Substitutions in a nanobody against ThiS

The target is the thiamine biosynthesis protein ThiS from a Gemmatimonadota bacterium.

Target sequence: MTPNLIPIFVNGRPLRVTSGRSLAQSLGDHDPDLLALLLGGSIATDARGLPVDADAPVTAGAIYRVQRTARTEESTDA

Starting nanobody, numbered sequentially along the chain: QVQLQESGGGLVQAGGSLRVSCAASGRTLSGYFVAWFRQAPGKEREFLAAMSYNGKTRYGDSVRGRFTISRDYAKNSVDLQLDGLRPEDTAVYYCAAVDNGPDPTDPKFSVYWGQGTQVTVSS

Co-folded model of the target and the binder:
């Protein structure tokens, strides 16, 4: 009934997020810039490097990586 | 269940303006993280603007100063005012919303997308 905070790690940062929330919801609270990247097509992966469904509930202690390189800022390969 | 619908797209001359709107049925967008994106053929989806749960706004670098996100509480919509339009702004514009908690009526979704509205800017 009362929501519990659980720890997750995103790009090496510890976050305390509400149990039952997805990665997308958790980032909306804690890192909106990263949520914008995720919604814009950046890939989220777990500790094994496997793709993670941004809609799936987060797992306590889970380690996530979201690609921070903004494709909208990097327009050339140089 | 939230269904998002974009509107306000169309054809406009370079330098012109359009307002695109994102409206929800079945729920208010109050307390949602709402974001606008666009995608042109052959390009990756591009972030434009977002309004966080607490109403704070943010903008992509390419559109800062030209686009303005706002909330219309009477219409339960989140709008994006597109000013100073250029041909390279031609794209399908999409809104997305992330709810503020689990939805017991649709437990498989926390992220919702609209179908998109076409904006075409002629030179």
């Amino acid at each position: 009934m009362t929501p519990n905070l659980i720890p997750i790690f995103v790009n090496g940062r510890p976050l305390r997020v509400t149990s039952g929330r997805s990665l997308a919801q958790s980032l909306g609270d804690h890192d909106p810039d990263l949520l914008a990247l995720l919604l814009g097509g950046s890939i989220a992966t777990d500790a094994r490097g496997l793709p993670v469904d941004a809609d799936a509930p987060v797992t306590a202690g889970a380690i996530y990586r979201v690609q921070r390189t903004a494709r909208t800022e990097e327009s050339t390969d140089a | 269940q939230v269904q998002l619908q974009e509107s306000g797209g169309g054809l406009v001359q370079a330098g012109g303006s359009l307002r695109v709107s994102c409206a929800a049925s079945g729920r208010t967008l109050s307390g949602y993280f709402v974001a606008w994106f666009r995608q042109a053929p052959g390009k990756e989806r591009e972030f434009l603007a977002a309004m966080s749960y607490n109403g704070k706004t943010r903008y992509g670098d390419s559109v800062r100063g030209r686009f303005t996100i706002s909330r219309d509480y009477a219409k339960n919509s989140v709008d994006l005012q597109l000013d100073g339009l250029r041909p390279e702004d031609t794209a399908v514009y999409y809104c997305a919303a992330v709810d503020n908690g689990p939805d017991p009526t649709d437990p498989k979704f926390s992220v919702y997308w609209g179908q998109g509205t076409q904006v075409t800017v002629s030179s």

Nothing here is measured in a lab: every structure and every outcome is a computed prediction.

Q: What does Tyr32Trp do in the nanobody's CDR1?

A: It is predicted to stabilize the complex, and the variant becomes the current lead. Neither ring makes lasting contact with the target, so the contacts leave the gain unexplained.

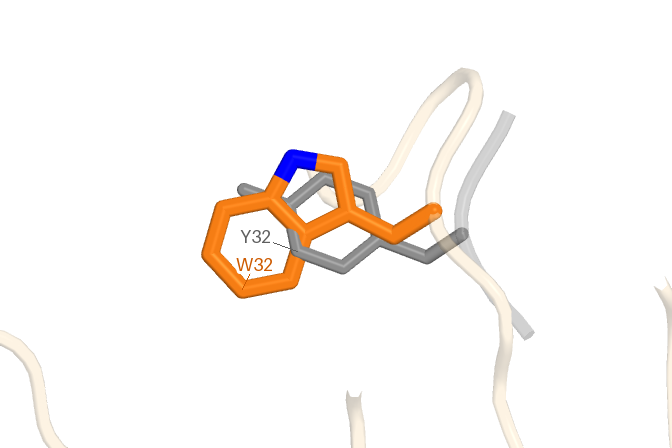
Tyr32Trp, with the old side chain gray and the new one orange; target residues, blue in these close-ups, are too distant to appear. These views use one predicted model apiece and draw its polar contacts as dashes; some don't hold up in repeat predictions, and the text doesn't count them.

Q: What happens with Phe33Leu in CDR1, Tyr53Ser in CDR2 and Ser110Arg in CDR3?

A: The prediction is strong destabilization, with no reliable binding arrangement. In the lead, Phe33 rests on the target's Pro32, Leu35 and Leu39, Tyr53 lies against its Gly28 and Asp29, and Ser110 hydrogen-bonds to its Ser22 and Asp55. With all three changed, the cause is unclear.

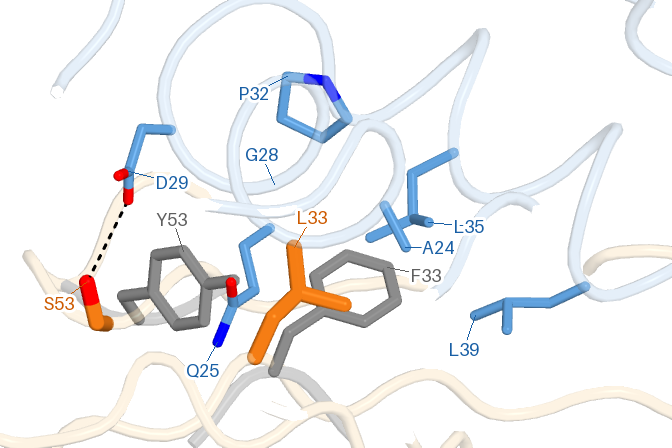
Phe33Leu and Tyr53Ser near target Gly28, Asp29, Pro32, Leu35 and Leu39.

Q: How do Gly101Glu and Ser110Ile fare together in CDR3?

A: They are predicted to destabilize the complex greatly, leaving its geometry uncertain. Gly101 in the lead makes a backbone hydrogen bond to target Gln25. Glutamate may restrict that backbone, while isoleucine lacks serine's hydrogen-bonding hydroxyl. Either could matter.

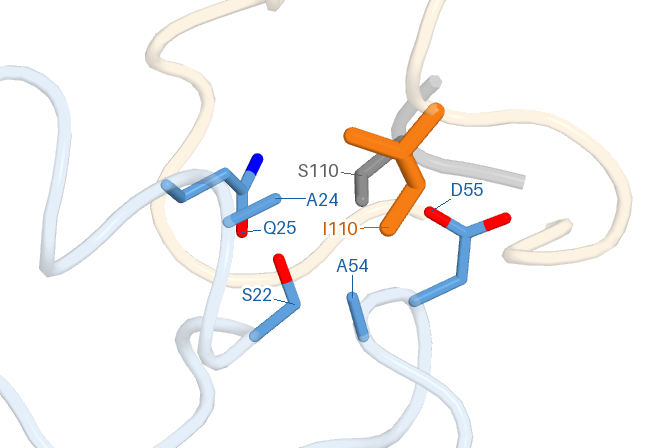
Ser110Ile near target Ser22, Gln25 and Asp55.

Q: What about Arg58Lys in CDR2, with Phe109Trp and Ser110Pro in CDR3?

A: A large loss of stability is predicted, and the model cannot place the nanobody convincingly. The lead's Arg58 forms a salt bridge with target Asp33, Phe109 only grazes target Asp55, and Ser110 bonds to Asp55 through both side chain and backbone.

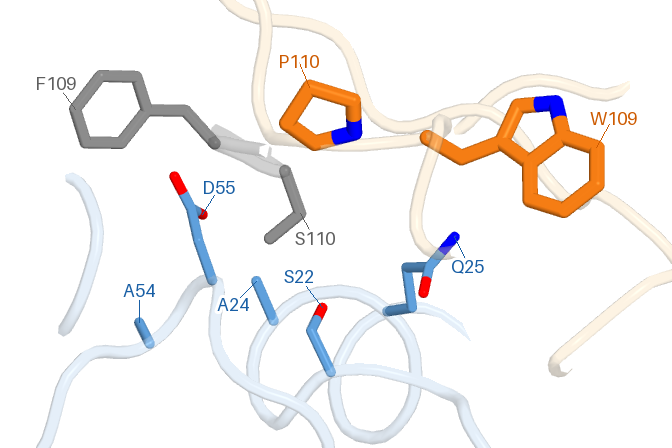
Ser110Pro and Phe109Trp near target Ser22, Gln25 and Asp55.

Q: And Ser110Pro by itself?

A: It too is predicted to destabilize the complex severely, again with no dependable arrangement, so it could account for the previous result. Proline has neither a hydroxyl nor a backbone NH, which probably costs the hydrogen bonds to the target's Ser22 and Asp55.

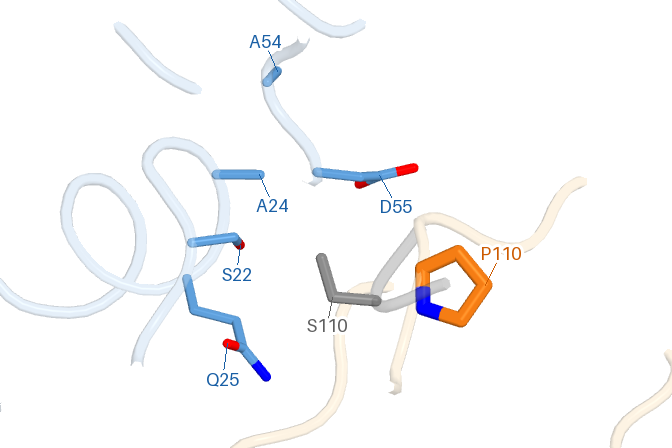
Ser110Pro near target Ser22, Gln25 and Asp55.

Q: What does Ser110Thr do at the same position?

A: Predicted stability is about unchanged, and the lead keeps serine. Threonine preserves the hydrogen bonds to target Ser22 and Asp55 and adds packing against Ser22. The shared hydroxyl seems to be what counts.

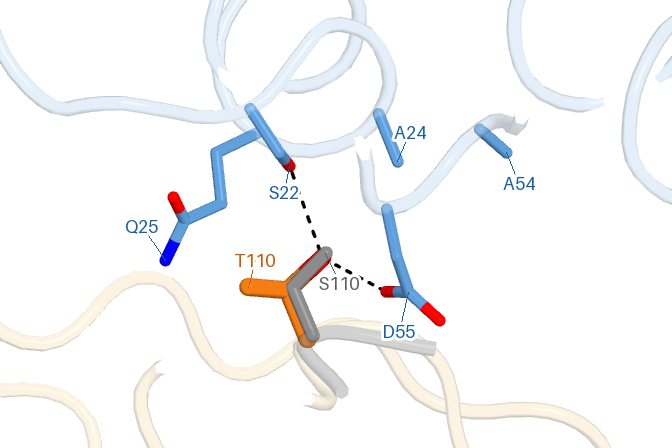
Ser110Thr near target Ser22, Gln25 and Asp55.

Q: How does the complex respond to Ser52Asn and Arg58Phe in CDR2, plus Pro104Thr in CDR3?

A: This variant is predicted to destabilize it. Asn52 and Phe58 both settle against target Pro32, and Thr104 brushes target Gly20 and Gln25, but the salt bridge to target Asp33 is gone. The nanobody's Asp99 and Ser110 also each lose a hydrogen bond. The new contacts apparently do not repay these losses.

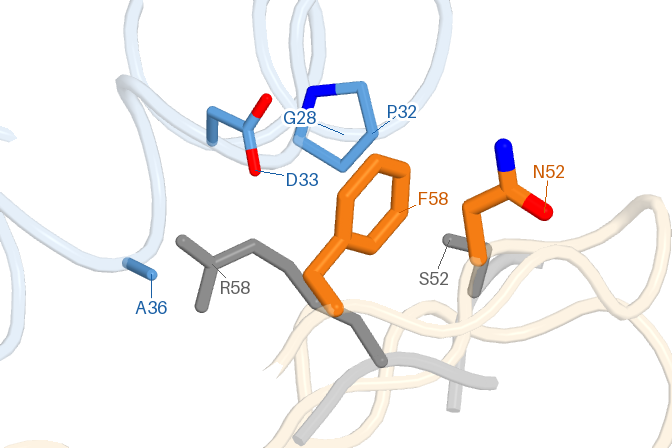
Arg58Phe and Ser52Asn near target Pro32 and Asp33.

Q: What follows from combining Phe33Met, Ser110Lys and Val111Asn?

A: The complex is predicted to be far less stable, with no trustworthy structure. The lead's Val111, in CDR3, sits against target Leu39 and Asp55. The variant makes that side chain polar while removing the ring at 33 and the hydroxyl at 110, so several explanations compete.

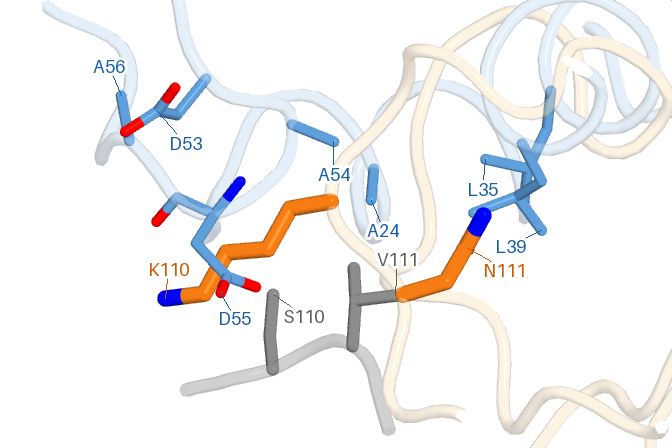
Ser110Lys and Val111Asn, overlaid on the lead's pose, near target Leu39, Ala54 and Asp55.

Q: What is the effect of Phe33Leu alone?

A: It is predicted to destabilize the complex sharply, and no clear binding mode emerges. Leucine is hydrophobic too, but it probably cannot cover the target's Pro32, Leu35 and Leu39 as a broad, flat ring does.

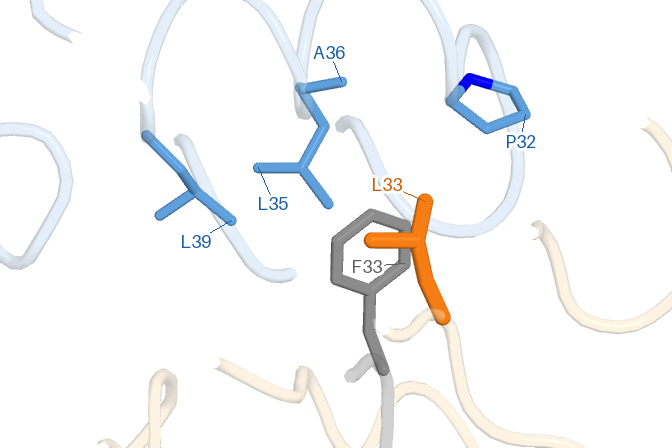
Phe33Leu near target Pro32, Leu35 and Leu39.

Q: How do Val98Ile, Asn100Gln and Ser110Val play out in CDR3?

A: Together they bring a large predicted destabilization and an unresolved interface. The lead's Val98 nestles among target Ala24, Gln25, Leu35 and Leu39, and Asn100 makes a backbone hydrogen bond to target Arg21. Valine at 110 resembles the tolerated threonine without its hydroxyl, which is suggestive, but the two longer side chains could also contribute.

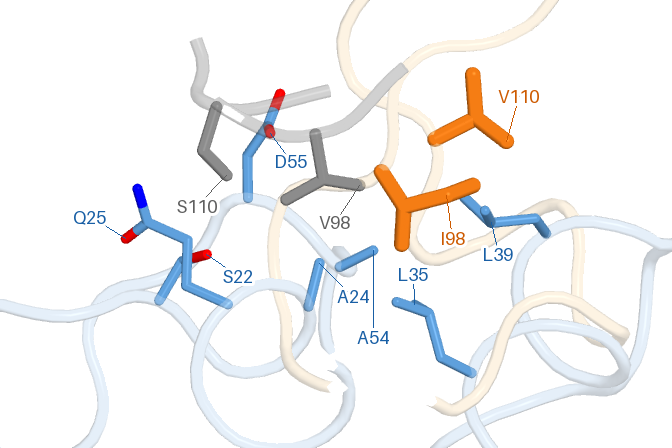
Val98Ile and Ser110Val, overlaid on the lead's pose, near target Ser22, Ala24, Gln25, Leu35 and Asp55.

Q: What comes of Asp99Ser with Phe109Glu, both in CDR3?

A: The pair is predicted to stabilize the complex, and both substitutions join Trp32 in the current lead. Ser99 retains aspartate's hydrogen bond to target Gln25 and adds a backbone one, while Glu109, like phenylalanine, only skims target Asp55. The extra bond is a plausible reason, though neither substitution is tested alone.

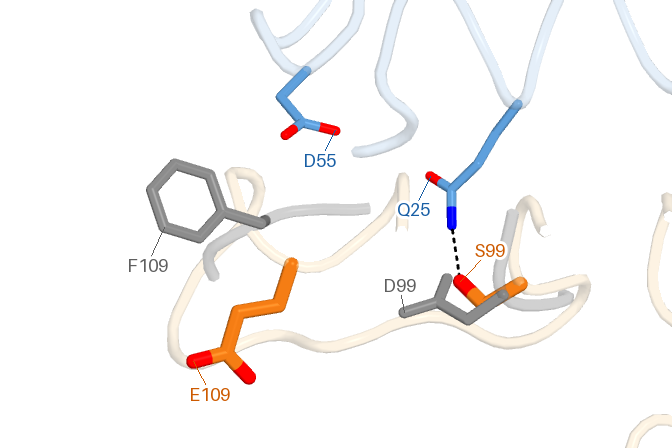
Asp99Ser and Phe109Glu near target Gln25 and Asp55.

Q: What if Ser99Arg and Asn100Gln are made next?

A: They are predicted to destabilize the complex. Arg99 keeps only the backbone hydrogen bond to target Gln25. Gln100 loses the backbone bond to target Arg21 and merely brushes Gln25 and Asp29. Longer side chains may fit this stretch of the loop poorly.

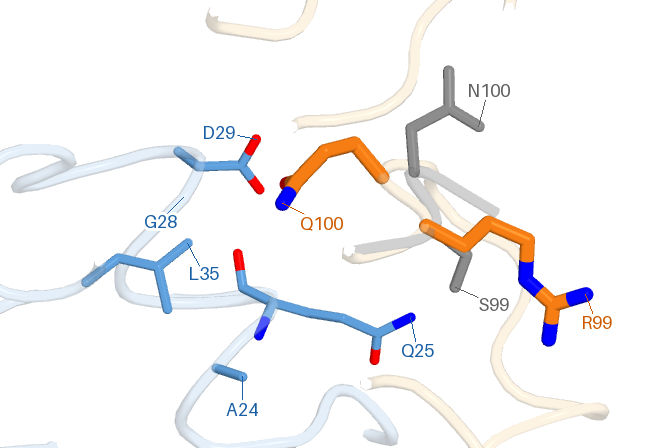
Asn100Gln and Ser99Arg near target Gln25 and Asp29.

Q: Where does Tyr53His leave the complex?

A: Its predicted stability stays about the same, and the lead retains tyrosine. Histidine still lies against target Asp29 but no longer against Gly28, suggesting that a smaller ring suffices here.

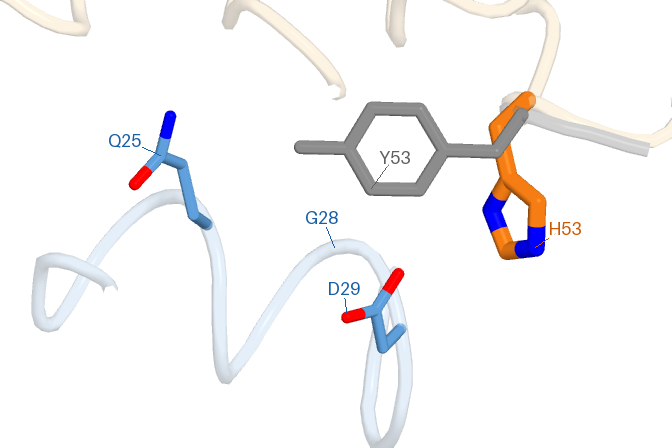
Tyr53His near target Gly28 and Asp29.

Q: What do Ser99Asp, Asn100Leu and Lys108Ser do in CDR3?

A: Destabilization is predicted. Asp99 holds target Gln25 only by a backbone bond, and Leu100 leans on target Gln25 and Gly28 while the bond to target Arg21 passes to the nanobody's Gly101. Position 108 stays marginal. The nanobody's Tyr53 and Val98 also lose packing, so the cost may be spread across the interface.

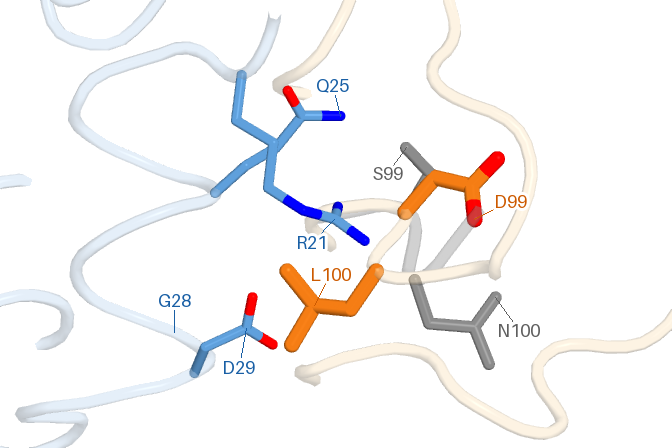
Asn100Leu and Ser99Asp near target Arg21, Gln25 and Gly28.

Q: How does Ser110Gly compare with the current lead?

A: It is predicted to destabilize the complex substantially. Glycine gives up the hydrogen bonds to target Ser22 and Asp55, and a new bond from the nanobody's Tyr53 to the target's Gln25 backbone does not compensate. Since glycine adds no bulk, the missing hydroxyl is the likely cause, perhaps along with a looser loop.

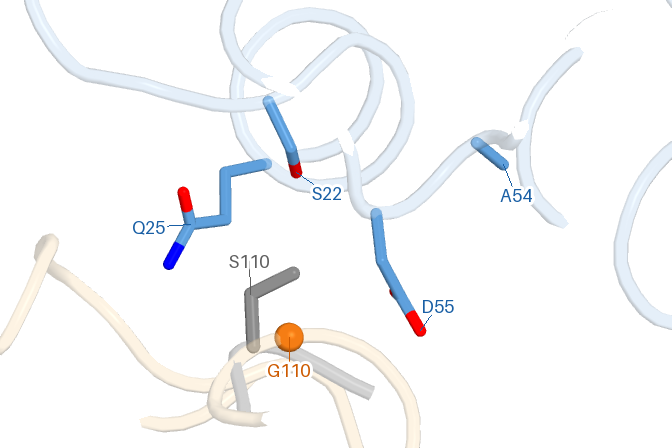
Ser110Gly near target Ser22, Gln25 and Asp55.

Q: What results from Phe33Tyr, Ser52Gln and Arg58Lys together?

A: They are predicted to stabilize the complex, and all three pass into the current lead. Tyr33 keeps a ring on target Leu35 and Leu39, and Lys58 preserves the salt bridge to target Asp33. Both leave target Pro32, which Gln52 now presses against where serine hardly reached. The nanobody's Val98 loses contact with Leu39. No single substitution can be credited.

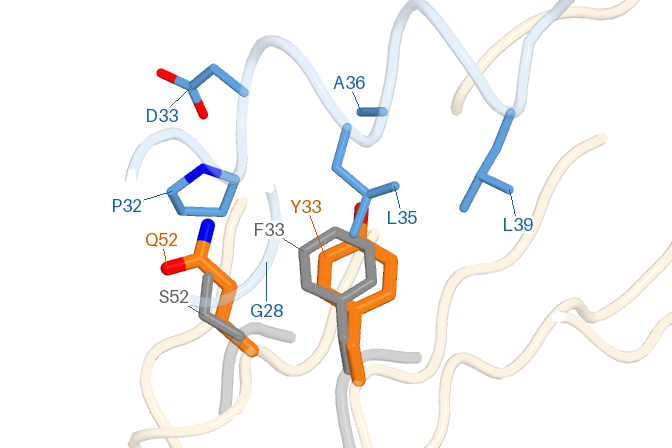
Phe33Tyr and Ser52Gln near target Pro32, Leu35 and Leu39.

Q: What does Val98His do?

A: A severe destabilization is predicted, without a credible docked structure. Valine fits against the target's Ala24, Gln25 and Leu35, and a larger, polar ring probably crowds that mostly nonpolar spot.

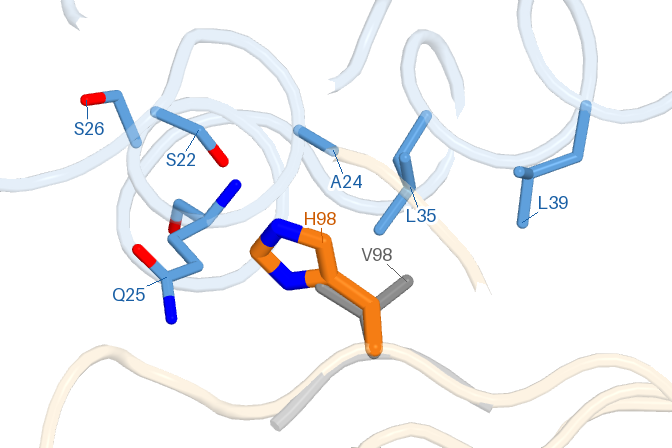
Val98His, overlaid on the lead's pose, near target Ala24, Gln25 and Leu35.

Q: And Tyr33Leu?

A: It is predicted to destabilize the complex, though less drastically than leucine did in the earlier lead. Leu33 touches target Leu35 but not Leu39, and the nanobody's Val98 loses Leu35 as well. Both leucine results point to a preference for an aromatic ring.

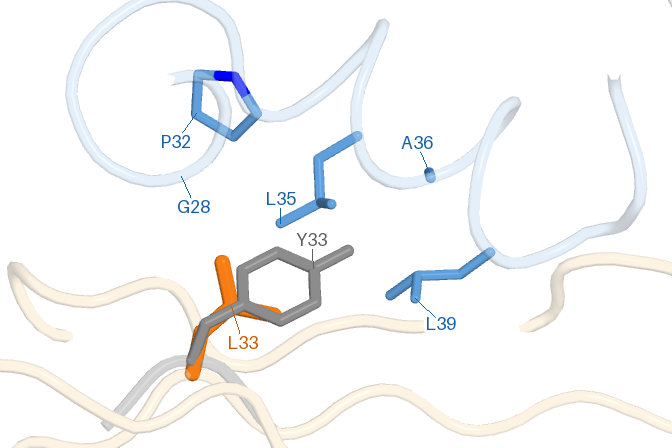
Tyr33Leu near target Leu35 and Leu39.

The best design carries Tyr32Trp, Phe33Tyr, Ser52Gln, Arg58Lys, Asp99Ser and Phe109Glu. Its modelled interface is confident, and its complex is predicted to be far more stable than the starting one.

Its sequence is: QVQLQESGGGLVQAGGSLRVSCAASGRTLSGWYVAWFRQAPGKEREFLAAMQYNGKTKYGDSVRGRFTISRDYAKNSVDLQLDGLRPEDTAVYYCAAVSNGPDPTDPKESVYWGQGTQVTVSS

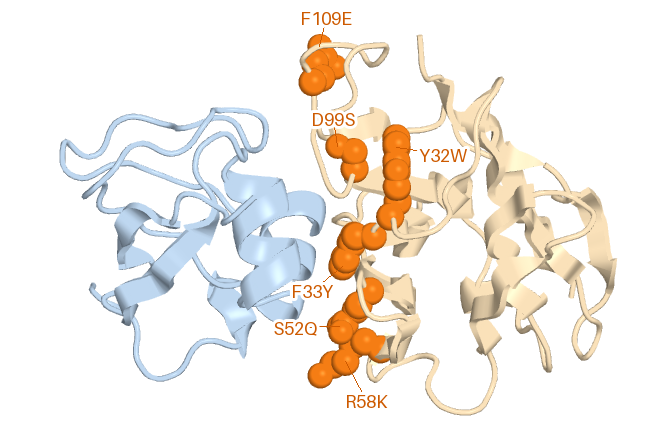
The whole final complex, with the target pale blue, the nanobody pale orange and the substituted side chains as orange spheres.

The predictions favor a binder that covers the target's hydrophobic helical surface and hydrogen-bonds to the loops beside it. On the nanobody, that means an aromatic ring at 33 over target Leu35 and Leu39, and a compact nonpolar residue at 98. Framework residues Phe37, Phe47 and Trp113, never varied, extend this cover over target Ala36, Leu39 and Gly40.

Position 110 needs a small hydroxyl side chain, serine or threonine, for the target's Ser22 and Asp55. With less certainty, the predictions favor serine at 99 for target Gln25, asparagine at 100 near target Arg21, glutamine at 52 against target Pro32, and a positive charge at 58 facing target Asp33. Tyrosine or histidine serves at 53. They argue against leucine at 33, histidine at 98 and, most consistently, removing the hydroxyl at 110.